The target is a putative metalloprotease and putative rRNA maturation factor from the bacterial candidate phyla. Its site combines a largely hydrophobic helical surface with neighbouring loops and several positively charged side chains. The binder, an 85-residue minibinder, meets it with β-strands and loops.

Target sequence: MIKVNLFVGSRYPVNRHKIKETVEKILIEHNISSAQVDVSIVGARKITTLNEKYLKHQGPTDVLSFPQHDKGQLEDVPMPEGEVVHLGDIVISFPEAVRMAKRFGKMVDQQICFYLEHALLHLLGYHHDDH

Starting binder sequence: MEWVALDIFEVDVPPSEIKRVVDREIEKLRRYGEILSVSSELAGDDTLLYIIELRGRRVDYRAHIYAVQLGENRFLVFVTLAEVQ

A model of the two together, with the target as the first chain:
């Protein structure tokens, strides 16, 4: 019952199966067996617009996440028939994935999965700054 | 398919010059093999996508060249490549 809705702009060549597998693996590892995550692979202009409009930050960015629920409350969400809890949205810049993949000598899909992992942890309430 | 990032850069050129920039990137791809076909399309709102099929010595390749307009006279260009089995 893990639903991954994937949107890919500009016909970027992504491994849809690997993206879905990565989301499912991380959610199961964190004891979440029923949830929806929306993932969008977009260009630099779109992700900059979203960052500036919704997060009030300036400049280019490589990944955004938009939680739909307060942290630590997922176990209290009702599970209606035919519906799942929407954890949130993840937006990944494909050009930044290309840039970082080139810089670190990785395949593009490996870099995308790296972004997915960190964005998912943020949706689940883990903080990167440790306080 | 597994995609490798070959290059990514920004250029200051008007829209009338972007094809020349892309053609130069296409010529660099000849190091991977013979160009079998080149096609182009508008992908989404702001991206020109070129798809290049190449015949290599041991394997064939597919390349994508993206040209994304960032401003009136500014583009982001990036190139990815994958082996075709």
């Amino acid at each position: 019952m893990i639903k991954v809705n994937l949107f890919v702009g500009s016909r970027y060549p992504v491994n849809r199966h690997k993206i879905k597998e990565t989301v499912e693996k991380i959610l199961i590892e964190h004891n979440i067996s029923s949830a929806q995550v929306d993932v969008s692979i977009v260009g630099a202009r779109k992700i900059t617009t979203l960052n500036e409009k919704y997060l009030k930050h300036q400049g280019p960015t490589d990944v955004l996440s938009f939680p739909q629920h307060d942290k630590g409350q997922l176990e209290d969400v009702p599970m209606p028939e035919g519906e799942v809890v929407h954890l949130g949205d993840i937006v990944i810049s494909f050009p930044e994935a290309v840039r970082m993949a080139k810089r670190f000598g990785k395949m593009v899909d490996q870099q995308i999965c790296f972004y997915l992992e960190h964005a998912l942890l943020h949706l689940l309430g883990y903080h990167h700054d440790d306080h | 398919m597994e995609w490798v990032a070959l290059d990514i850069f920004e250029v200051d050129v008007p829209p009338s010059e972007i094809k020349r920039v892309v053609d130069r990137e296409i010529e660099k791809l000849r190091r991977y093999g013979e160009i079998l076909s080149v096609s182009s399309e508008l992908a989404g709102d702001d991206t020109l996508l070129y798809i290049i099929e190449l015949r290599g010595r041991r394997v064939d390749y597919r390349a994508h060249i993206y040209a994304v307009q960032l401003g009136e006279n500014r583009f982001l260009v990036f190139v990815t490549l994958a082996e075709v089995q």

All structures and outcomes described here are computed predictions, and none has been verified by measurement. Each variant is made from, and compared with, the best design so far, called the baseline.

## Variant 1: V4R

Would V4R hurt how this binder sticks to the target? No, it is predicted to help a great deal, and it joins the baseline. On the binder's first strand, valine and arginine both rest against target M107. Binder A5 gains contact with target A101, while binder E2 slips away from M107. A longer, more flexible side chain may fit better here, though the contacts hardly explain so large a gain.

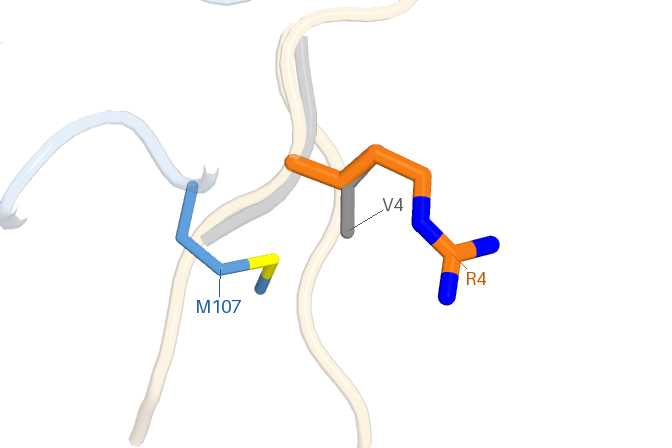
V4R beside target M107, with the old side chain in gray, the new one in orange and the target in blue. In every panel, a dashed line is a polar contact in that particular model; the text goes by what most predictions agree on, which may be fewer bonds.

## Variant 2: A43Y

How would you characterise the impact of A43Y on the bound state? It is predicted to be about unaltered, so alanine stays. In this binder loop, alanine touches target S10 and hydrogen-bonds to it through the backbone. Tyrosine touches target S10 and R11 but loses that bond. Binder Y66 gains hydrogen bonds to the backbone of both, and binder L49 replaces E41 in packing against R11. These gains and losses may cancel.

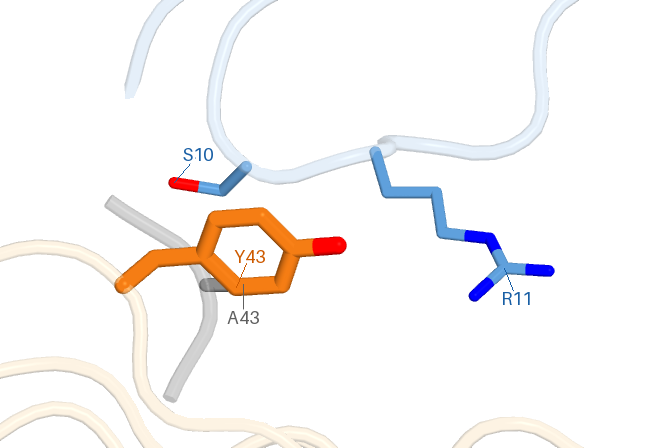
A43Y with target S10 and R11.

## Variant 3: E2L

What is your best estimate of whether E2L strengthens, weakens or preserves binding? It weakens it, by this estimate, and is dropped. The binder's loop glutamate only grazes target M107, whereas leucine lies against target D109. Placing a greasy side chain beside a carboxylate may cost more than binder Y66 gains from new contacts with target R11 and P13.

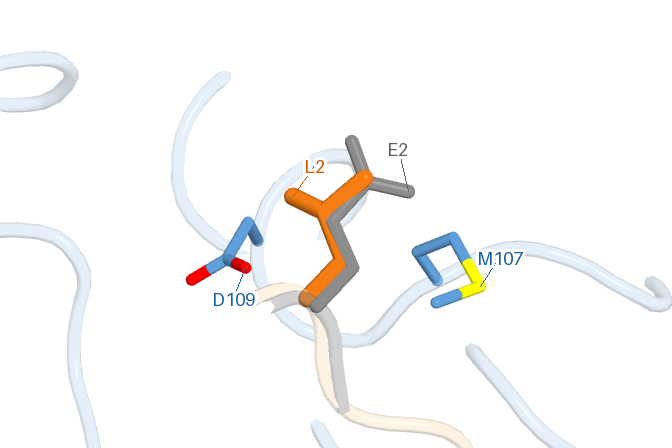
E2L with target M107 and D109.

## Variant 4: L76I

Is binding preserved in the L76I variant? No, it is predicted to be reduced, so leucine stays. On the binder's fifth strand, leucine sits against target P95, while isoleucine scarcely reaches target P95 or R99. Looser packing may contribute in this baseline, though that need not hold in other surroundings.

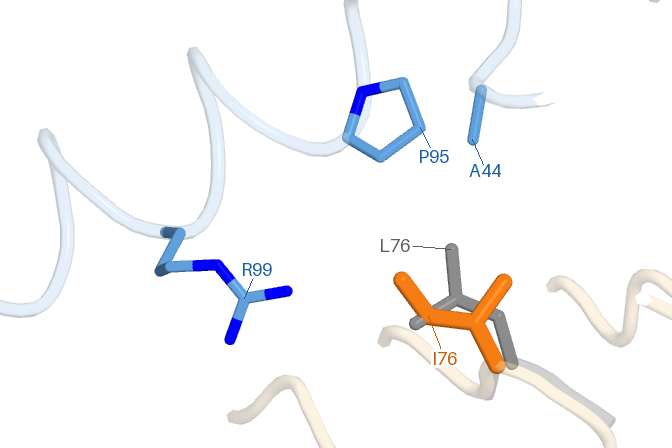
L76I with target A44, P95 and R99.

## Variant 5: T80L

What happens to binding in the T80L variant? It likely goes up in the model, and the change is carried forward. Threonine on the binder's fifth strand touches only target V98, but leucine also reaches target P13 and F94. The larger, nonpolar side chain probably fills this hydrophobic patch better. Binder I8 picks up target V98 and binder Y66 picks up target R11 and P13, although binder A5 loses target A101.

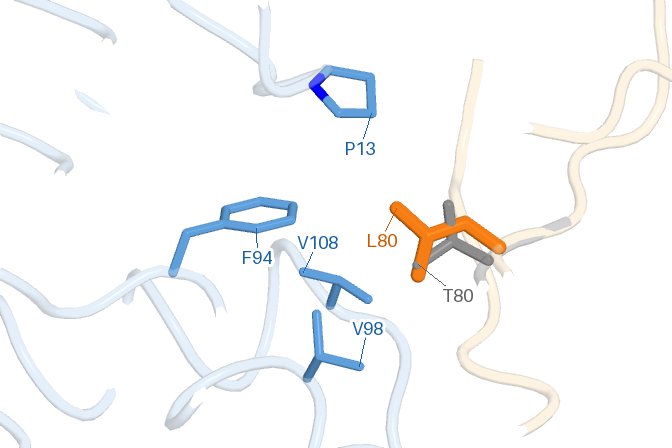
T80L among target P13, F94, V98 and V108.

## Variant 6: R4Q

Is R4Q harmful or helpful to the complex? Neither, as it is predicted to be roughly neutral, and arginine stays. Glutamine leans on target M107 just as arginine does, suggesting that binder position 4 does not need a positive charge.

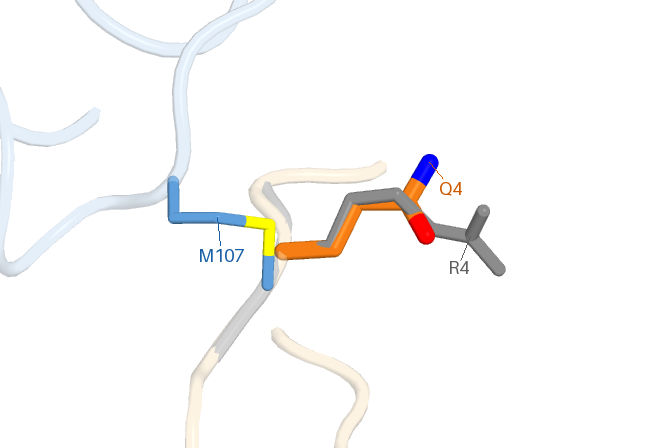
R4Q beside target M107.

## Variant 7: A43Y

Would A43Y hurt how the binder sticks, now that it carries L80? No, it is expected to have no real effect, and it is left out. The binder's loop alanine already touches target S10 and R11 in this baseline, so the ring finds no new partner. Position 43 loses its hydrogen bond to S10 while binder Y66 gains one, apparently an even trade.

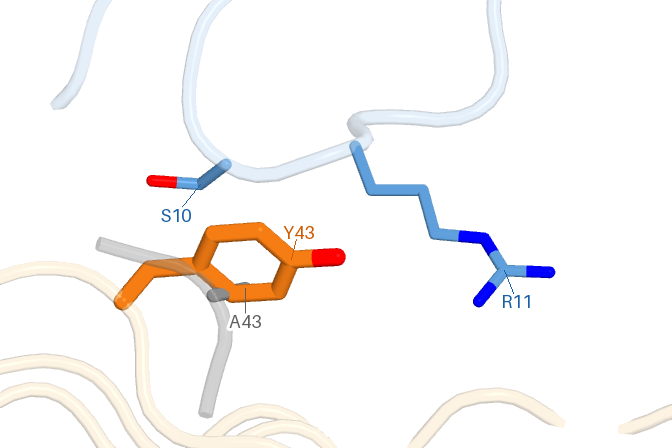
A43Y next to target S10 and R11.

## Variant 8: H64K

How does H64K affect the bound state? It is modelled as essentially unaltered, so histidine remains. Both side chains reach target P13 from the binder's fourth strand, with lysine's hydrocarbon stem perhaps standing in for the ring. Binder I8 loses contact with target P95 at no evident cost.

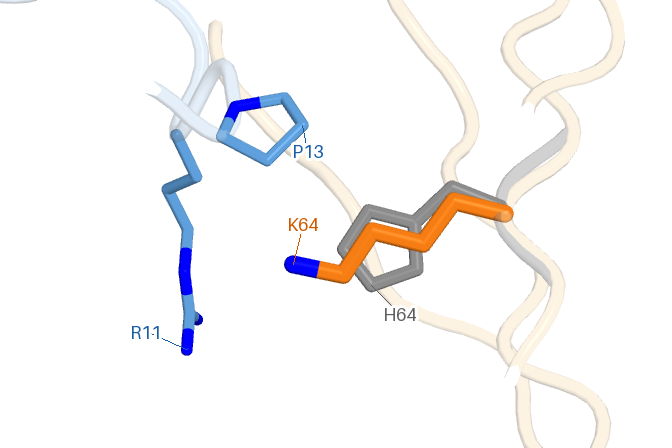
H64K with target R11 and P13.

## Variant 9: Q69M

Would you estimate that Q69M strengthens, weakens or preserves binding? It preserves it, by this estimate, and the baseline stands. On the binder's fourth strand, both residues only brush target R45, so the added hydrophobicity probably has little to act on. Binder A43 loses its backbone hydrogen bond to target S10.

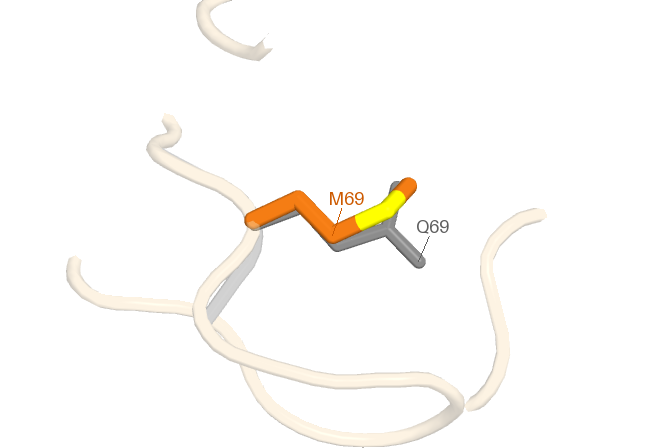
Q69M, with no target residue near enough to be drawn.

## Variant 10: R4M

Is binding preserved in the R4M variant? Yes, it is predicted to be essentially preserved, and arginine is retained. Methionine keeps the contact with target M107. Arginine, glutamine and methionine are all long and lack valine's branch next to the backbone, so shape seems to matter more than polarity at binder position 4.

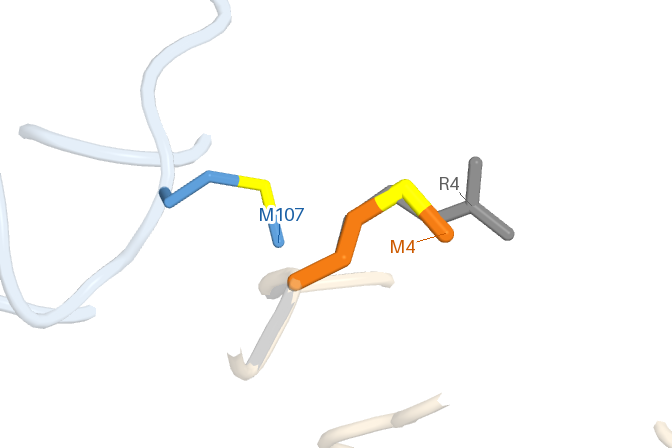
R4M beside target M107.

## Variant 11: L6E and D46E

What happens to binding with L6E and D46E together? It is expected to stay put, and neither is kept. Position 6, on the binder's first strand, only skims target K102 with either side chain, so the new charge forms no salt bridge. At binder loop position 46, glutamate maintains aspartate's salt bridge with target R45.

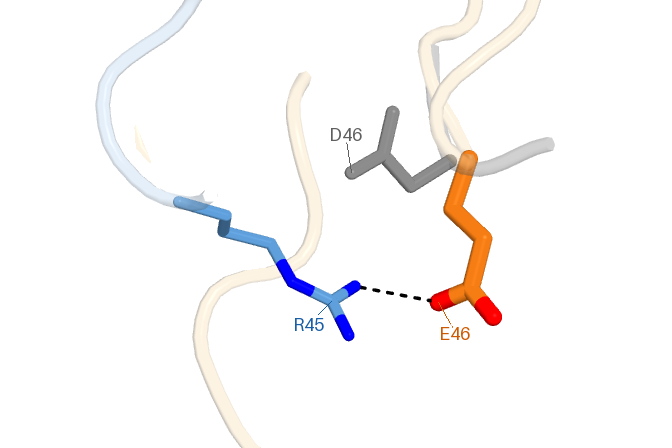
D46E with target R45.

## Variant 12: V68E and F78I

Are V68E and F78I together harmful or helpful to the complex? Helpful, the prediction says, and both enter the baseline. Valine on the binder's fourth strand has no lasting target contact. Glutamate reaches target G43 and A44 and hydrogen-bonds to the backbone of A44 and R45, at the start of a helix, where exposed NH groups typically suit a carboxylate.

On the binder's fifth strand, isoleucine keeps phenylalanine's contacts with target F94, P95 and V98 but gives up Y12. Binder T47 and Y66 gain packing with target S10 and R11 respectively, while binder D7 loses target K102. The new hydrogen bonds are a plausible contribution, but neither change is tested alone.

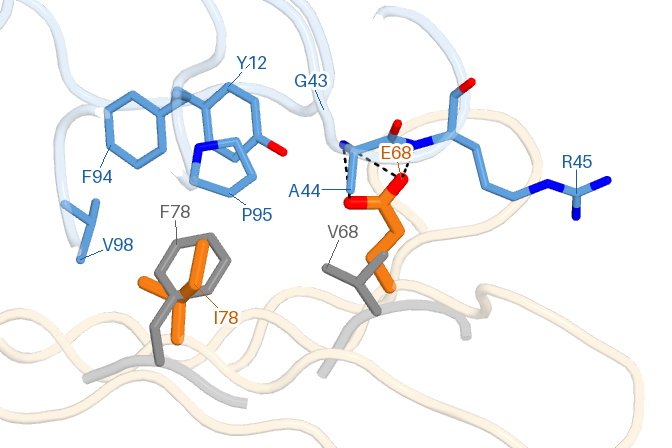
V68E and F78I with target Y12, G43, A44, R45, F94, P95 and V98.

## Variant 13: H64L and L80R

Would H64L with L80R hurt how this binder sticks? Yes, the pair is predicted to hurt severely and is discarded. In the baseline, binder H64 touches target P13, and binder L80 nestles among target P13, F94 and V98. The variant cannot be placed reliably on the target, so its contacts are unknown. Burying arginine's charge in a hydrophobic patch is a plausible cause, but H64L may share the blame.

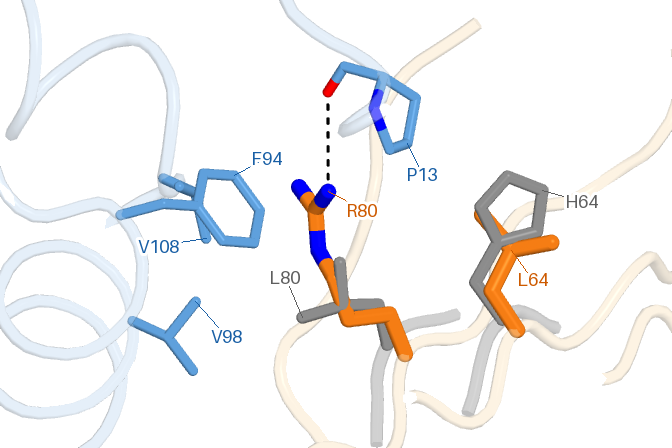
H64L and L80R with target P13, F94, V98 and V108.

## Variant 14: L70Q

What is the impact of L70Q on the bound state? It is computed to be about unaltered, so leucine stays. On the binder's fourth strand, leucine hardly meets target A44 and R45, while glutamine settles against R45. Binder E68 gains packing and a hydrogen bond with target Y12 but loses its G43 contact and A44 hydrogen bond, and binder T47 leaves target S10. The contacts seem to be exchanged without net benefit.

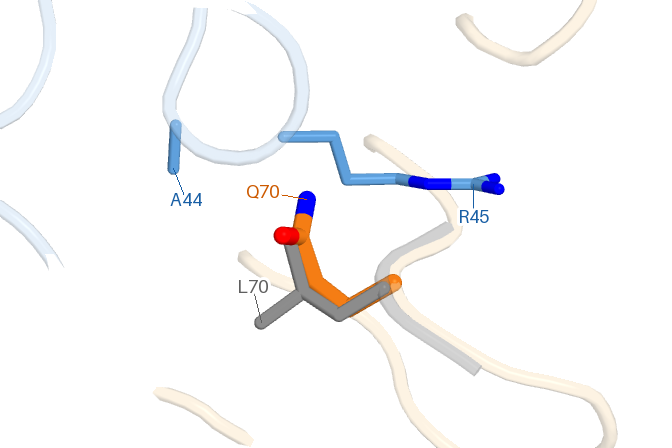
L70Q with target A44 and R45.

## Variant 15: R4M and L76V

By your best estimate, do R4M and L76V strengthen, weaken or preserve binding? They preserve it, by this estimate, and neither is adopted. Binder M4 again rests on target M107, while binder V76 loses target P95 and just grazes A44. L76I also loosened the P95 contact and fared worse in an earlier baseline, so that contact alone cannot explain both results.

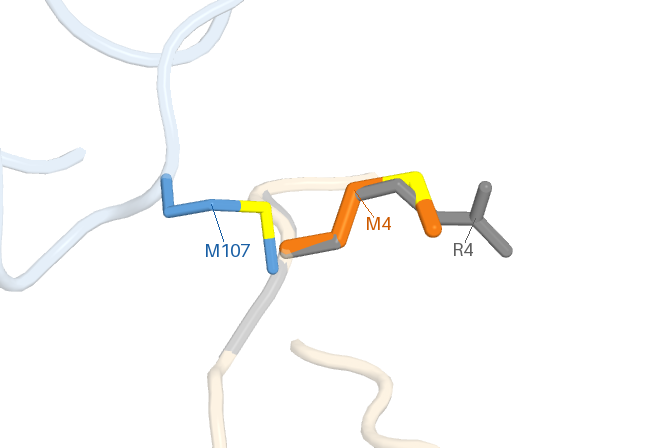
R4M next to target M107.

## Variant 16: A5H

Is binding preserved in the A5H variant? No, it is predicted to fall, and alanine stays. From the binder's first strand, alanine fits against target V98 and K102, whereas histidine shifts to A101 and K102. Binder W3 loses its backbone hydrogen bond with target V108, and binder A43 and H64 lose target R11 and P13 respectively. The bulky ring may be wedging the surfaces apart.

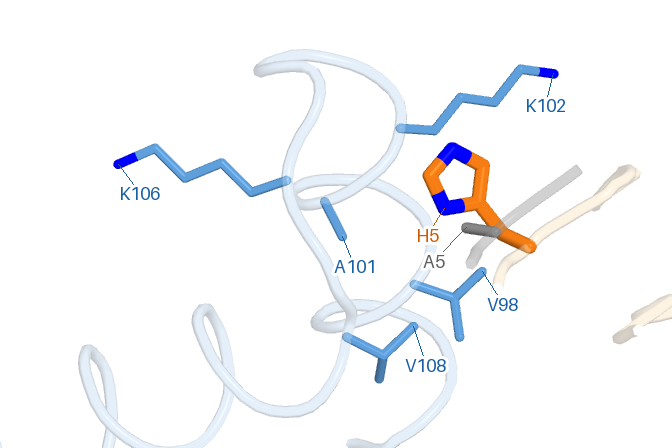
A5H with target V98, A101, K102, K106 and V108.

## Variant 17: L49Y

What happens to binding in the L49Y variant? It is predicted to hold level, and the baseline is unchanged. On the binder's third strand, tyrosine lies against target R11, which leucine scarcely reaches. Aromatic rings often pair well with arginine, but binder A43 loses its hydrogen bond to target S10, perhaps offsetting any gain.

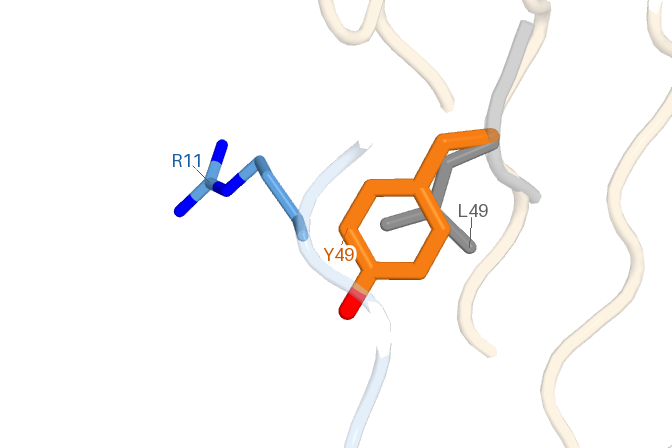
L49Y beside target R11.

## The resulting design

The best design is variant 12, which carries V4R, V68E, F78I and T80L. It is predicted to bind far better than the start, and its interface is modelled with confidence.

Final binder sequence: MEWRALDIFEVDVPPSEIKRVVDREIEKLRRYGEILSVSSELAGDDTLLYIIELRGRRVDYRAHIYAEQLGENRFLVIVLLAEVQ

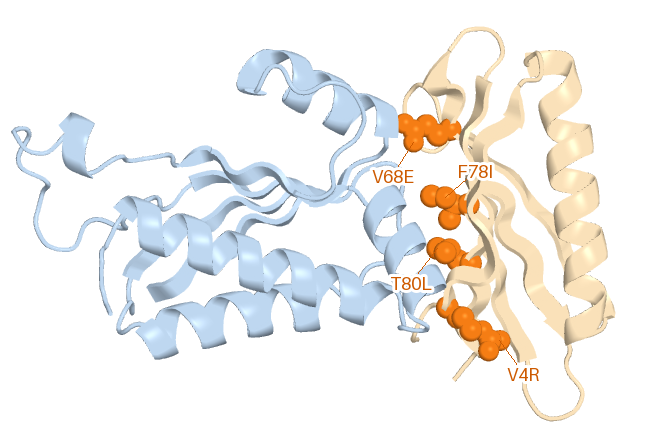
The whole final complex, with the target in pale blue, the binder in pale orange and the side chains that differ from the start as orange spheres.

What does this target want from a binder? The predictions favor a hydrophobic centre, with binder I8, L76, I78 and L80 covering target P13, F94, P95 and V98. Beside it, they favor a long side chain at binder position 4 against target M107, a small one at position 5, and binder W3 hydrogen-bonded through its backbone to target V108.

Around that centre, the favored design has binder Y66 along target R11, Y12 and P13, and acidic residues at binder positions 41 and 46 paired with target R11 and R45. Binder E68, favored together with I78, meets the backbone of target A44 and R45. Larger rings at binder positions 43 and 49 bring no predicted benefit. The predictions argue against valine at binder position 4, bulk at 5, leucine at 2, isoleucine at 76 and, strongly, arginine at 80 combined with leucine at 64.